# Editing a nanobody against a MarR family regulator

The target is a MarR family winged helix-turn-helix transcriptional regulator from Hoylesella nanceiensis, possibly one domain of it: MTYEQLKLERQLCFRLYTASRLTTQTYEPFLKQLGITYTQYLVLLVLWEKDDQPINDIGKTLLLGINTISPLIKRMEAQGLVARHNSDKDKRQQLVYLTPKGKEMKEKAAKIPGYM

The starting binder is a nanobody (VHH): QVQLQESGGGLVQAGGSLRLSCAASGNVGTIRYAGWYRQAPGKEREFVAGITDIGTNYADSVKGRFTISRDNAKNTVYLQMNSLKPEDTAVYYCAALFSGSTRWYWGQGTQVTVSS

Modelled complex:
């Protein structure tokens, strides 16, 4: 029995999934030259718009939970792209900010073609 | 007028040790971030080590060999470099970000040369 509502070509979620995959795949060669992953690039995009912000806010913007965003930030620290410090207002709140390498990466990333 | 001055570079045999210092002078606030970067001839500047209130981070290539530390009373940051290798040869720069500022400051650099 064929159900029209179950065909992949009629699924909005499948079309969104494939569009996302094609976008990511197109960016990968350029991001590899920069030494960063696509998800790391998204974190940089967030910080390039608003630096020095709580790790949870970055997670909310990217729709990532703390168990995903924390290891991502830690890896980016080891690459020298970002750093963390305790908030002056609330010492338990960690703020993430760009290092010079992270700031300089913006100029390199601006050369990525935007034709997608 | 903030100035960062590196010292402690020089020529050392492979397996040897050096200790770099970076002293901050001028009317500066508290160090929020201090870090060491290095640049070999013909290569891009790369992250070596960073220190904040939260802790320290190291590039994978130097973990276990280099130690970053700071003396807040002297506004000075140190990089202890042990088990040095010829590939550690570079100009080492310190960089700092102070509380209340978004401006990064750089030192002039100190040459480290590791011979076989």
């Amino acid at each position: 029995m064929t159900y029209e509502q179950l065909k992949l070509e009629r699924q909005l979620c499948f079309r969104l999934y494939t569009a996302s995959r094609l976008t990511t795949q197109t960016y990968e060669p350029f991001l590899k030259q920069l030494g960063i992953t696509y998800t790391q690039y998204l974190v940089l995009l967030v910080l390039w718009e608003k630096d020095d912000q709580p790790i949870n806010d970055i997670g909310k913007t990217l729709l990532l939970g703390i168990n995903t965003i924390s290891p991502l930030i830690k890896r980016m620290e080891a690459q020298g792209l970002v750093a963390r410090h305790n908030s002056d207002k609330d010492k338990r709140q960690q703020l993430v900010y760009l290092t010079p390498k992270g700031k300089e990466m913006k100029e390199k990333a601006a050369k990525i073609p935007g034709y997608m | 007028q903030v100035q960062l001055q590196e010292s402690g570079g020089g020529l050392v045999q492979a397996g040897g040790s050096l200790r770099l210092s970076c002293a901050a002078s001028g009317n500066v606030g508290t160090i929020r971030y201090a870090g060491w970067y290095r640049q070999a001839p013909g290569k891009e500047r790369e992250f070596v080590a960073g220190i904040t209130d939260i802790g320290t981070n190291y590039a994978d290539s130097v973990k276990g060999r280099f130690t970053i530390s700071r003396d807040n009373a002297k506004n000075t940051v140190y990089l202890q470099m042990n088990s040095l290798k010829p590939e550690d040869t570079a100009v080492y720069y310190c960089a700092a970000l102070f509380s209340g500022s978004t401006r990064w400051y750089w030192g002039q650099g100190t040459q480290v040369t590791v011979s076989s």

The site spans the target's helical residues Glu77 to Gln79, the strands holding Ala83 to Asn86 and Gln94 to Leu98, and the helix running on from Pro100. The nanobody meets it with all three CDR loops and part of its framework. Numbering is sequential along each chain, not by an antibody scheme.

Nothing here is measured in a lab: every structure and every outcome is a computed prediction. Each round edits the best design so far, called the reference, and is compared with it. Edited positions always belong to the binder.

## The surface around target His85 and Asp88

Round 1 makes p.Arg32Met in CDR1, where arginine rests against target His85 and forms a salt bridge with Asp88. Predicted binding is much weaker, and the reference stays. The model finds no reliable placement for the binder. Methionine is long but uncharged, so length alone seems insufficient here.

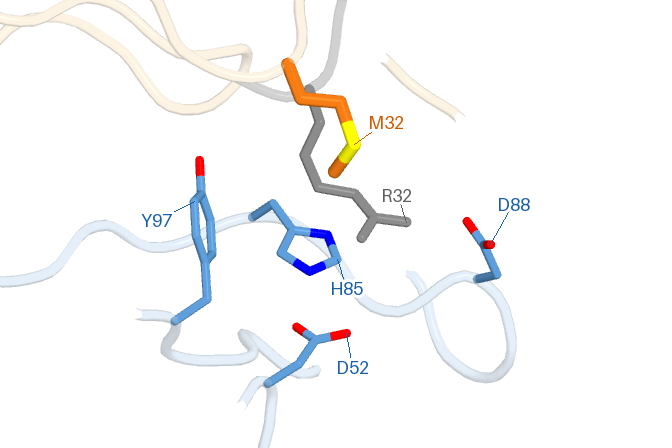
The edit p.Arg32Met near target His85, Asp88 and Tyr97, with the old side chain gray, the new one orange and target residues blue. Dashes in these pictures mark polar contacts in a single prediction; the discussion ignores those that don't recur across predictions.

Round 2 tries p.Arg32Asn, putting a short amide in place of the same arginine. It falls far behind in the prediction and is dropped. Again the binding mode is uncertain. Asparagine can donate hydrogen bonds, but probably lacks the reach and charge to stand in for arginine.

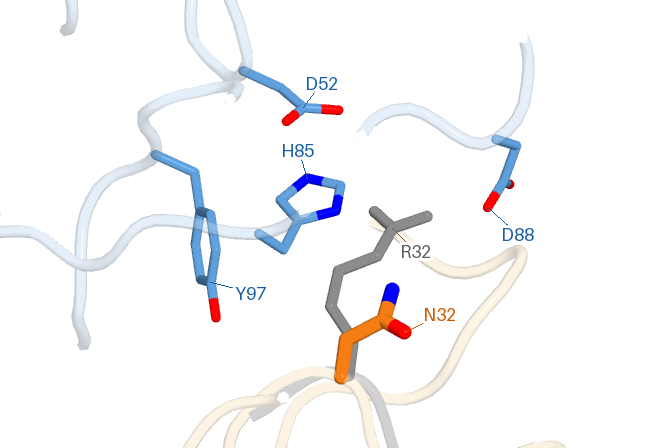
The edit p.Arg32Asn near target His85, Asp88 and Tyr97.

Round 3 makes p.Ser99Lys in CDR3, where serine has no consistent contact with the target. The edit is predicted to be advantageous and enters the reference. Lysine forms a salt bridge with target Asp88, suggesting that a long, positive side chain suits this spot. Binder Arg32 also gains contact with target Tyr97, while binder Thr52 loses a hydrogen bond to the target's Arg84 backbone.

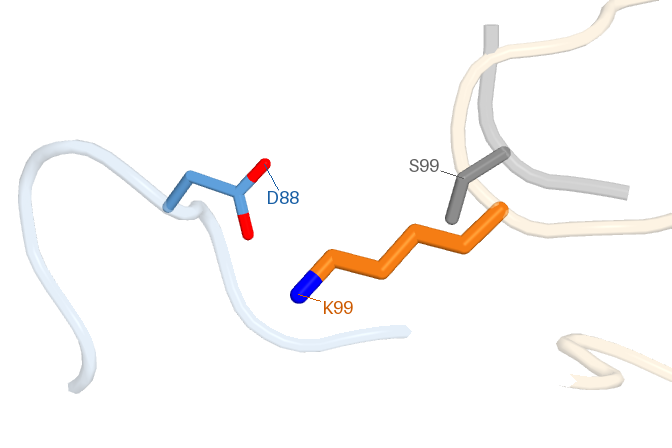
The edit p.Ser99Lys with target Asp88.

## The stretch from target Tyr97 to Lys103

Round 4 makes p.Trp104Tyr in CDR3, where tryptophan lies against target Tyr97, Thr99, Pro100 and Lys103. Predicted binding is much stronger, and this becomes the reference. Tyrosine gives up the Tyr97 contact, keeps the others and hydrogen-bonds to the target's Leu98 backbone. The likely advantage is a ring that still packs while carrying a hydroxyl to a backbone partner. Elsewhere, binder Tyr33 gains target Pro100, and binder Asn57 loses target Glu77.

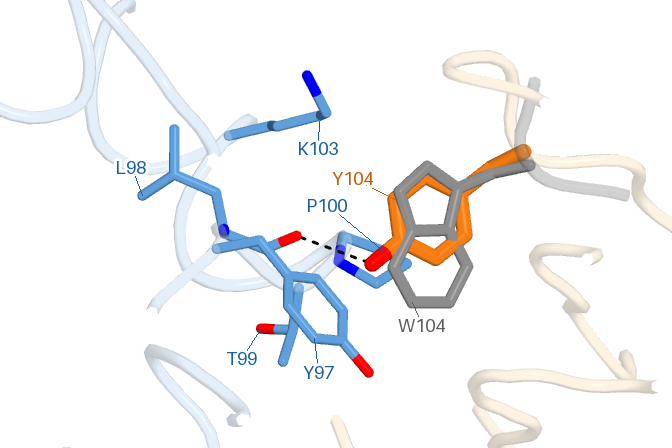
The edit p.Trp104Tyr with target Tyr97, Leu98, Thr99, Pro100 and Lys103.

## CDR2 and the neighbouring loops

Round 5 combines p.Thr52Ser/p.Gly55Ala in CDR2. The threonine only grazes target Ala83 and Tyr97, and the glycine has no lasting contact. The pair comes out ahead in the prediction, and both edits are carried forward. Ser52 brushes target Arg84 and Tyr97, Ala55 brushes Glu77, and the backbone of binder Arg32 gains a hydrogen bond to target Tyr97. The loops may be seated better, but neither edit can be credited alone.

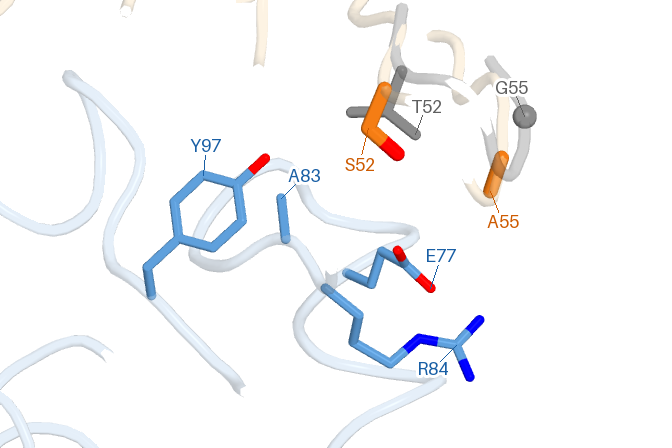
The edits p.Thr52Ser/p.Gly55Ala with target Glu77, Ala83, Arg84 and Tyr97.

Round 6 pairs p.Arg32Asn/p.Tyr104Ser. Arg32 now lies on target His85 and Tyr97, while Tyr104 covers Leu98, Thr99, Pro100 and Lys103. Predicted binding is weaker, so neither edit is kept. Asn32 scarcely reaches its partners, Ser104 retains only Pro100, and both positions lose their hydrogen bonds. Framework contacts rearrange, and binder Glu44 loses its salt bridge with target Lys108. Both side chains may be too short.

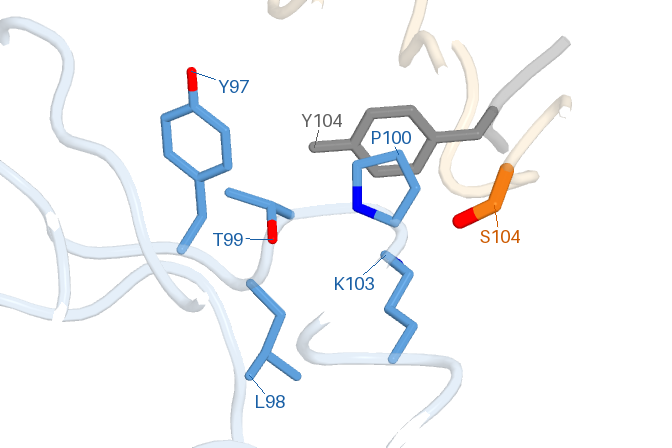
The edit p.Tyr104Ser with target Tyr97, Leu98, Thr99, Pro100 and Lys103.

Round 7 applies p.Arg32Asn alone, replacing the side chain that covers target His85 and Tyr97. It is predicted to be severely damaging and is discarded. Asn32 keeps the backbone hydrogen bond to Tyr97 but loses the packing, which probably matters. Binder Ser52 gains a hydrogen bond to the target's Arg84 backbone, and binder Lys99 regains an Asp88 salt bridge that the reference no longer shows, yet these do not compensate. The contacts do not explain why round 6 loses less.

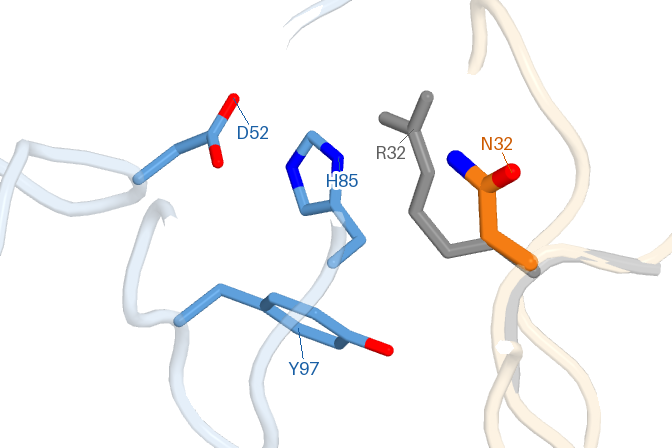
The edit p.Arg32Asn near target Asp52, His85 and Tyr97.

Round 8 makes p.Thr102Glu in CDR3, where threonine only skims target Lys103. The change is predicted to be tolerated, with no real gain, and the reference stands. Glutamate could in principle pair with that lysine, but it makes no stable contact and probably faces solvent.

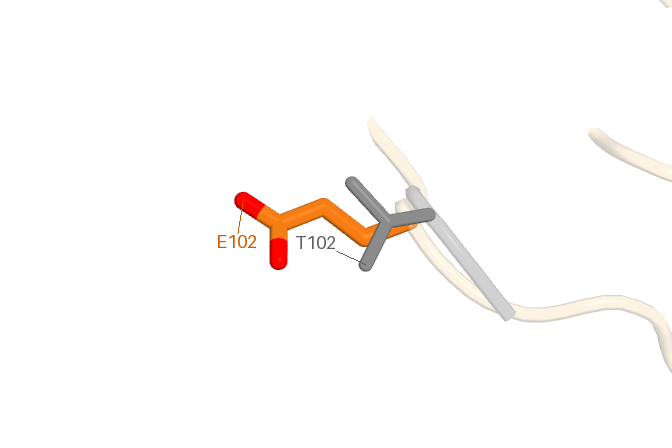
The edit p.Thr102Glu, with no target residue close enough to be drawn.

Round 9 restores two starting residues with p.Ser52Thr/p.Tyr104Trp. The serine lightly touches target Arg84 and Tyr97, and the tyrosine bonds to the Leu98 backbone. This design lands far behind in the prediction and is set aside. Thr52 remains peripheral, while Trp104 packs broadly but without that hydrogen bond. Binder Arg32 loses its bond to target Tyr97, and binder Ile54 loses target His85. The result agrees with round 4, though the threonine may share the cost.

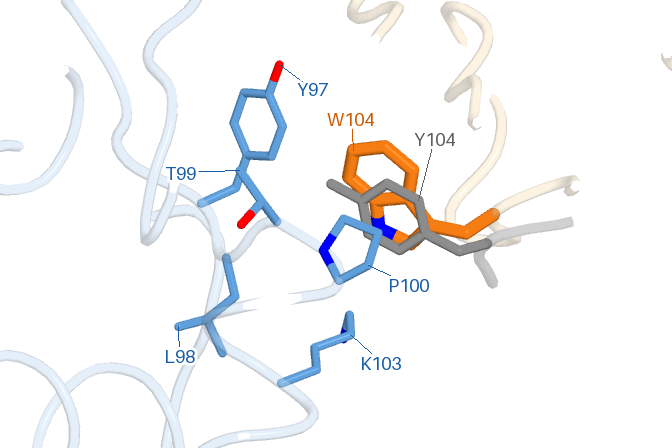
The edit p.Tyr104Trp with target Tyr97, Leu98, Thr99, Pro100 and Lys103.

## The patch around target Ala83, Tyr97 and Pro100

Round 10 combines p.Tyr33Leu/p.Ser52Thr. Tyr33, in CDR1, spans target Ala83, Tyr97, Thr99 and Pro100, while Ser52 grazes Arg84 and Tyr97. Predicted binding is much weaker, and the reference holds. Leu33 keeps only Ala83, and binder Arg32 loses its bond to Tyr97. Thr52 packs against target Arg84 and bonds to its backbone, and binder Arg32 and Asp53 gain polar contacts with target Asp88 and Asn86, respectively. These gains apparently cannot replace what is lost, though the two edits are not separated.

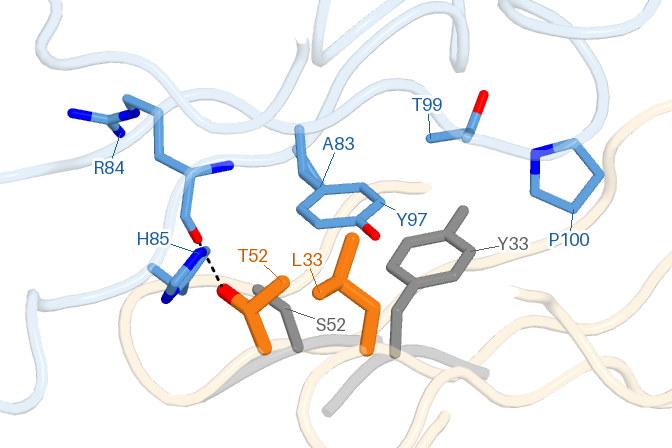
The edits p.Tyr33Leu/p.Ser52Thr with target Ala83, Arg84, His85, Tyr97, Thr99 and Pro100.

Round 11 makes p.Tyr104Phe, removing just the hydroxyl from the residue that bonds to the target's Leu98 backbone. It comes out behind in the prediction, so tyrosine stays. Phenylalanine still lies on target Thr99, Pro100 and Lys103 but loses Leu98 entirely. This is the cleanest evidence that the hydroxyl contributes.

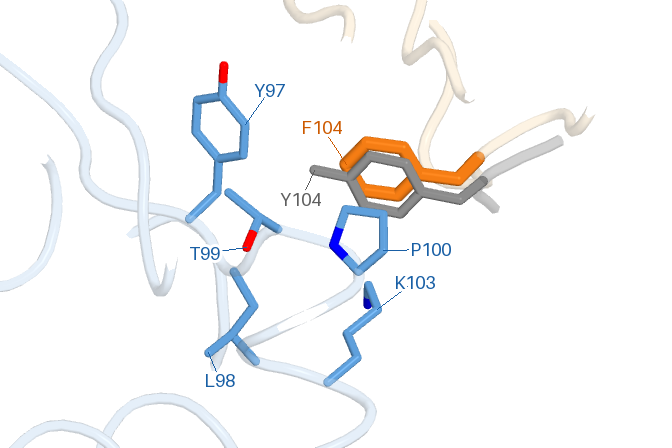
The edit p.Tyr104Phe with target Tyr97, Leu98, Thr99, Pro100 and Lys103.

Round 12 tries p.Tyr33Trp, enlarging the ring that sits on target Ala83, Tyr97, Thr99 and Pro100. The edit is predicted to be damaging and is not kept. Tryptophan touches the same residues, and binder Tyr37 gains a hydrogen bond to the target's Lys101 backbone, but binder Arg32 loses its bond to Tyr97. A different shape at position 33 may disturb the adjoining backbone.

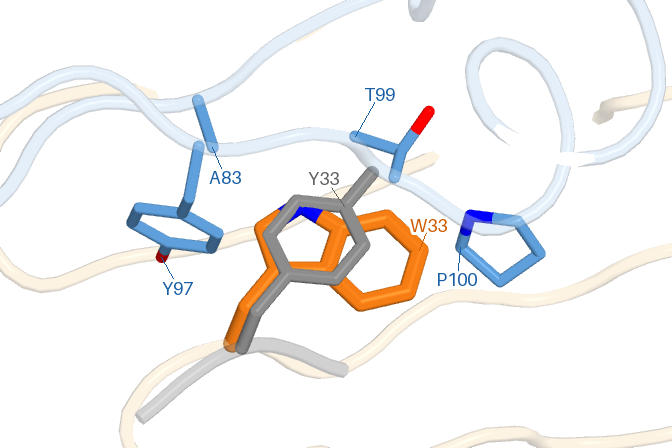
The edit p.Tyr33Trp with target Ala83, Tyr97, Thr99 and Pro100.

Round 13 pairs p.Tyr33Val/p.Ser52Asp, replacing that same ring and the serine beside target Arg84 and Tyr97. Predicted binding drops sharply, and the reference is unchanged. The binder shifts, with Val33 meeting target Leu12 and Asp52 meeting Leu16, while binder Arg32 loses target Tyr97 and binder Ile54 loses His85. The missing ring, the added charge or both may unsettle the original pose.

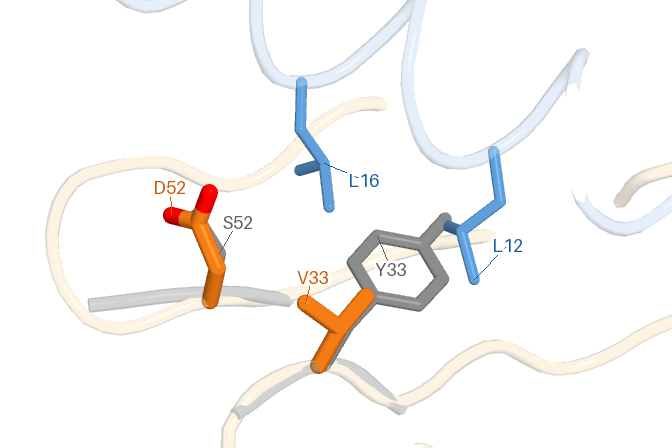
The edits p.Tyr33Val/p.Ser52Asp with target Leu12 and Leu16, the old binder laid onto the new pose.

## The target's strands and the adjoining helix

Round 14 makes p.Ile54Leu in CDR2, where isoleucine rests on target Arg84 and His85. The prediction is about level, and isoleucine is retained. Leucine keeps both partners and adds target Asn86 and Gln94. Either aliphatic shape seems to serve, and extra contacts need not mean stronger predicted binding.

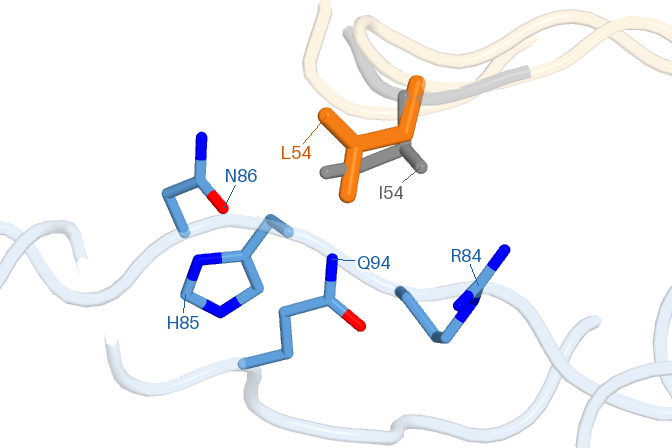
The edit p.Ile54Leu with target Arg84, His85, Asn86 and Gln94.

Round 15 tries p.Tyr33Gln, putting a flexible amide in place of the ring over target Ala83, Tyr97, Thr99 and Pro100. It trails the reference in the prediction and is dropped. Glutamine holds only Tyr97, and binder Arg32 again loses its backbone bond. Polarity alone apparently cannot replace tyrosine's fit.

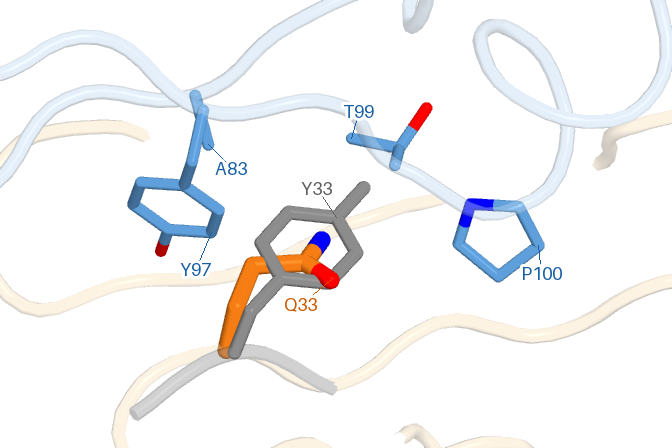
The edit p.Tyr33Gln with target Ala83, Tyr97, Thr99 and Pro100.

Round 16 combines p.Tyr33Phe/p.Tyr104Val, changing both the ring over target Ala83 and Tyr97 and the ring bonded to Leu98. Predicted binding is much weaker, so neither edit is kept. Phe33 preserves its predecessor's contacts, whereas Val104 keeps only target Pro100 and Lys103, and framework contacts rearrange. The loss at position 104 is a plausible cause, but phenylalanine at position 33 is never tested alone.

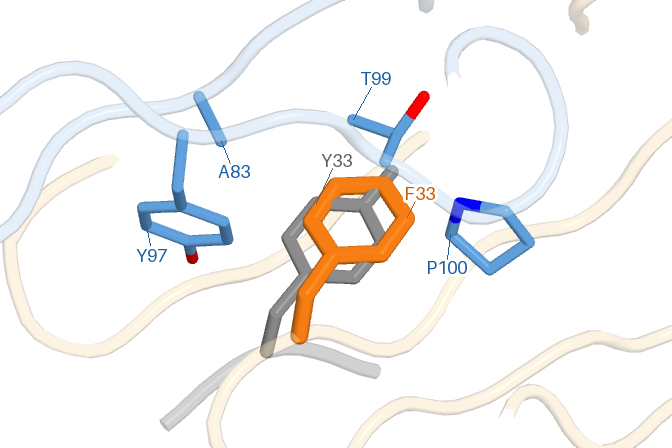
The edit p.Tyr33Phe with target Ala83, Tyr97, Thr99 and Pro100.

## What the target asks of a binder

The best design is the reference from round 5, carrying p.Thr52Ser/p.Gly55Ala/p.Ser99Lys/p.Trp104Tyr. It comes out far ahead of the start in the prediction, with a confidently modelled interface.

Its sequence is: QVQLQESGGGLVQAGGSLRLSCAASGNVGTIRYAGWYRQAPGKEREFVAGISDIATNYADSVKGRFTISRDNAKNTVYLQMNSLKPEDTAVYYCAALFKGSTRYYWGQGTQVTVSS

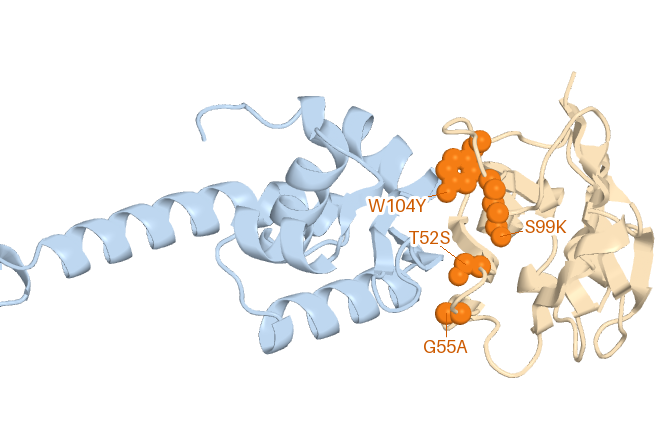
The final complex, with the target pale blue, the binder pale orange and side chains that differ from the start as orange spheres.

The predictions favor three binder residues at the core. Arg32 lays a long, charged side chain over target His85 and Tyr97. Tyr33 fits across target Ala83, Tyr97, Thr99 and Pro100. Tyr104 combines ring packing with a hydrogen bond to the target's Leu98 backbone.

Around them, the predictions favor the pairing of small Ser52 and Ala55, and accept isoleucine or leucine at position 54. Lys99 is also favored, although its salt bridge is absent from the final model. The binder's framework adds salt bridges from Glu44 to target Lys108 and from Arg45 to target Glu104, neither probed by an edit.

The predictions argue against neutral replacements for Arg32, against a larger ring or a non-aromatic side chain at position 33, and against losing the hydroxyl-bearing ring at position 104. New contacts at the edge of the site do not make up for a disturbed core in these models.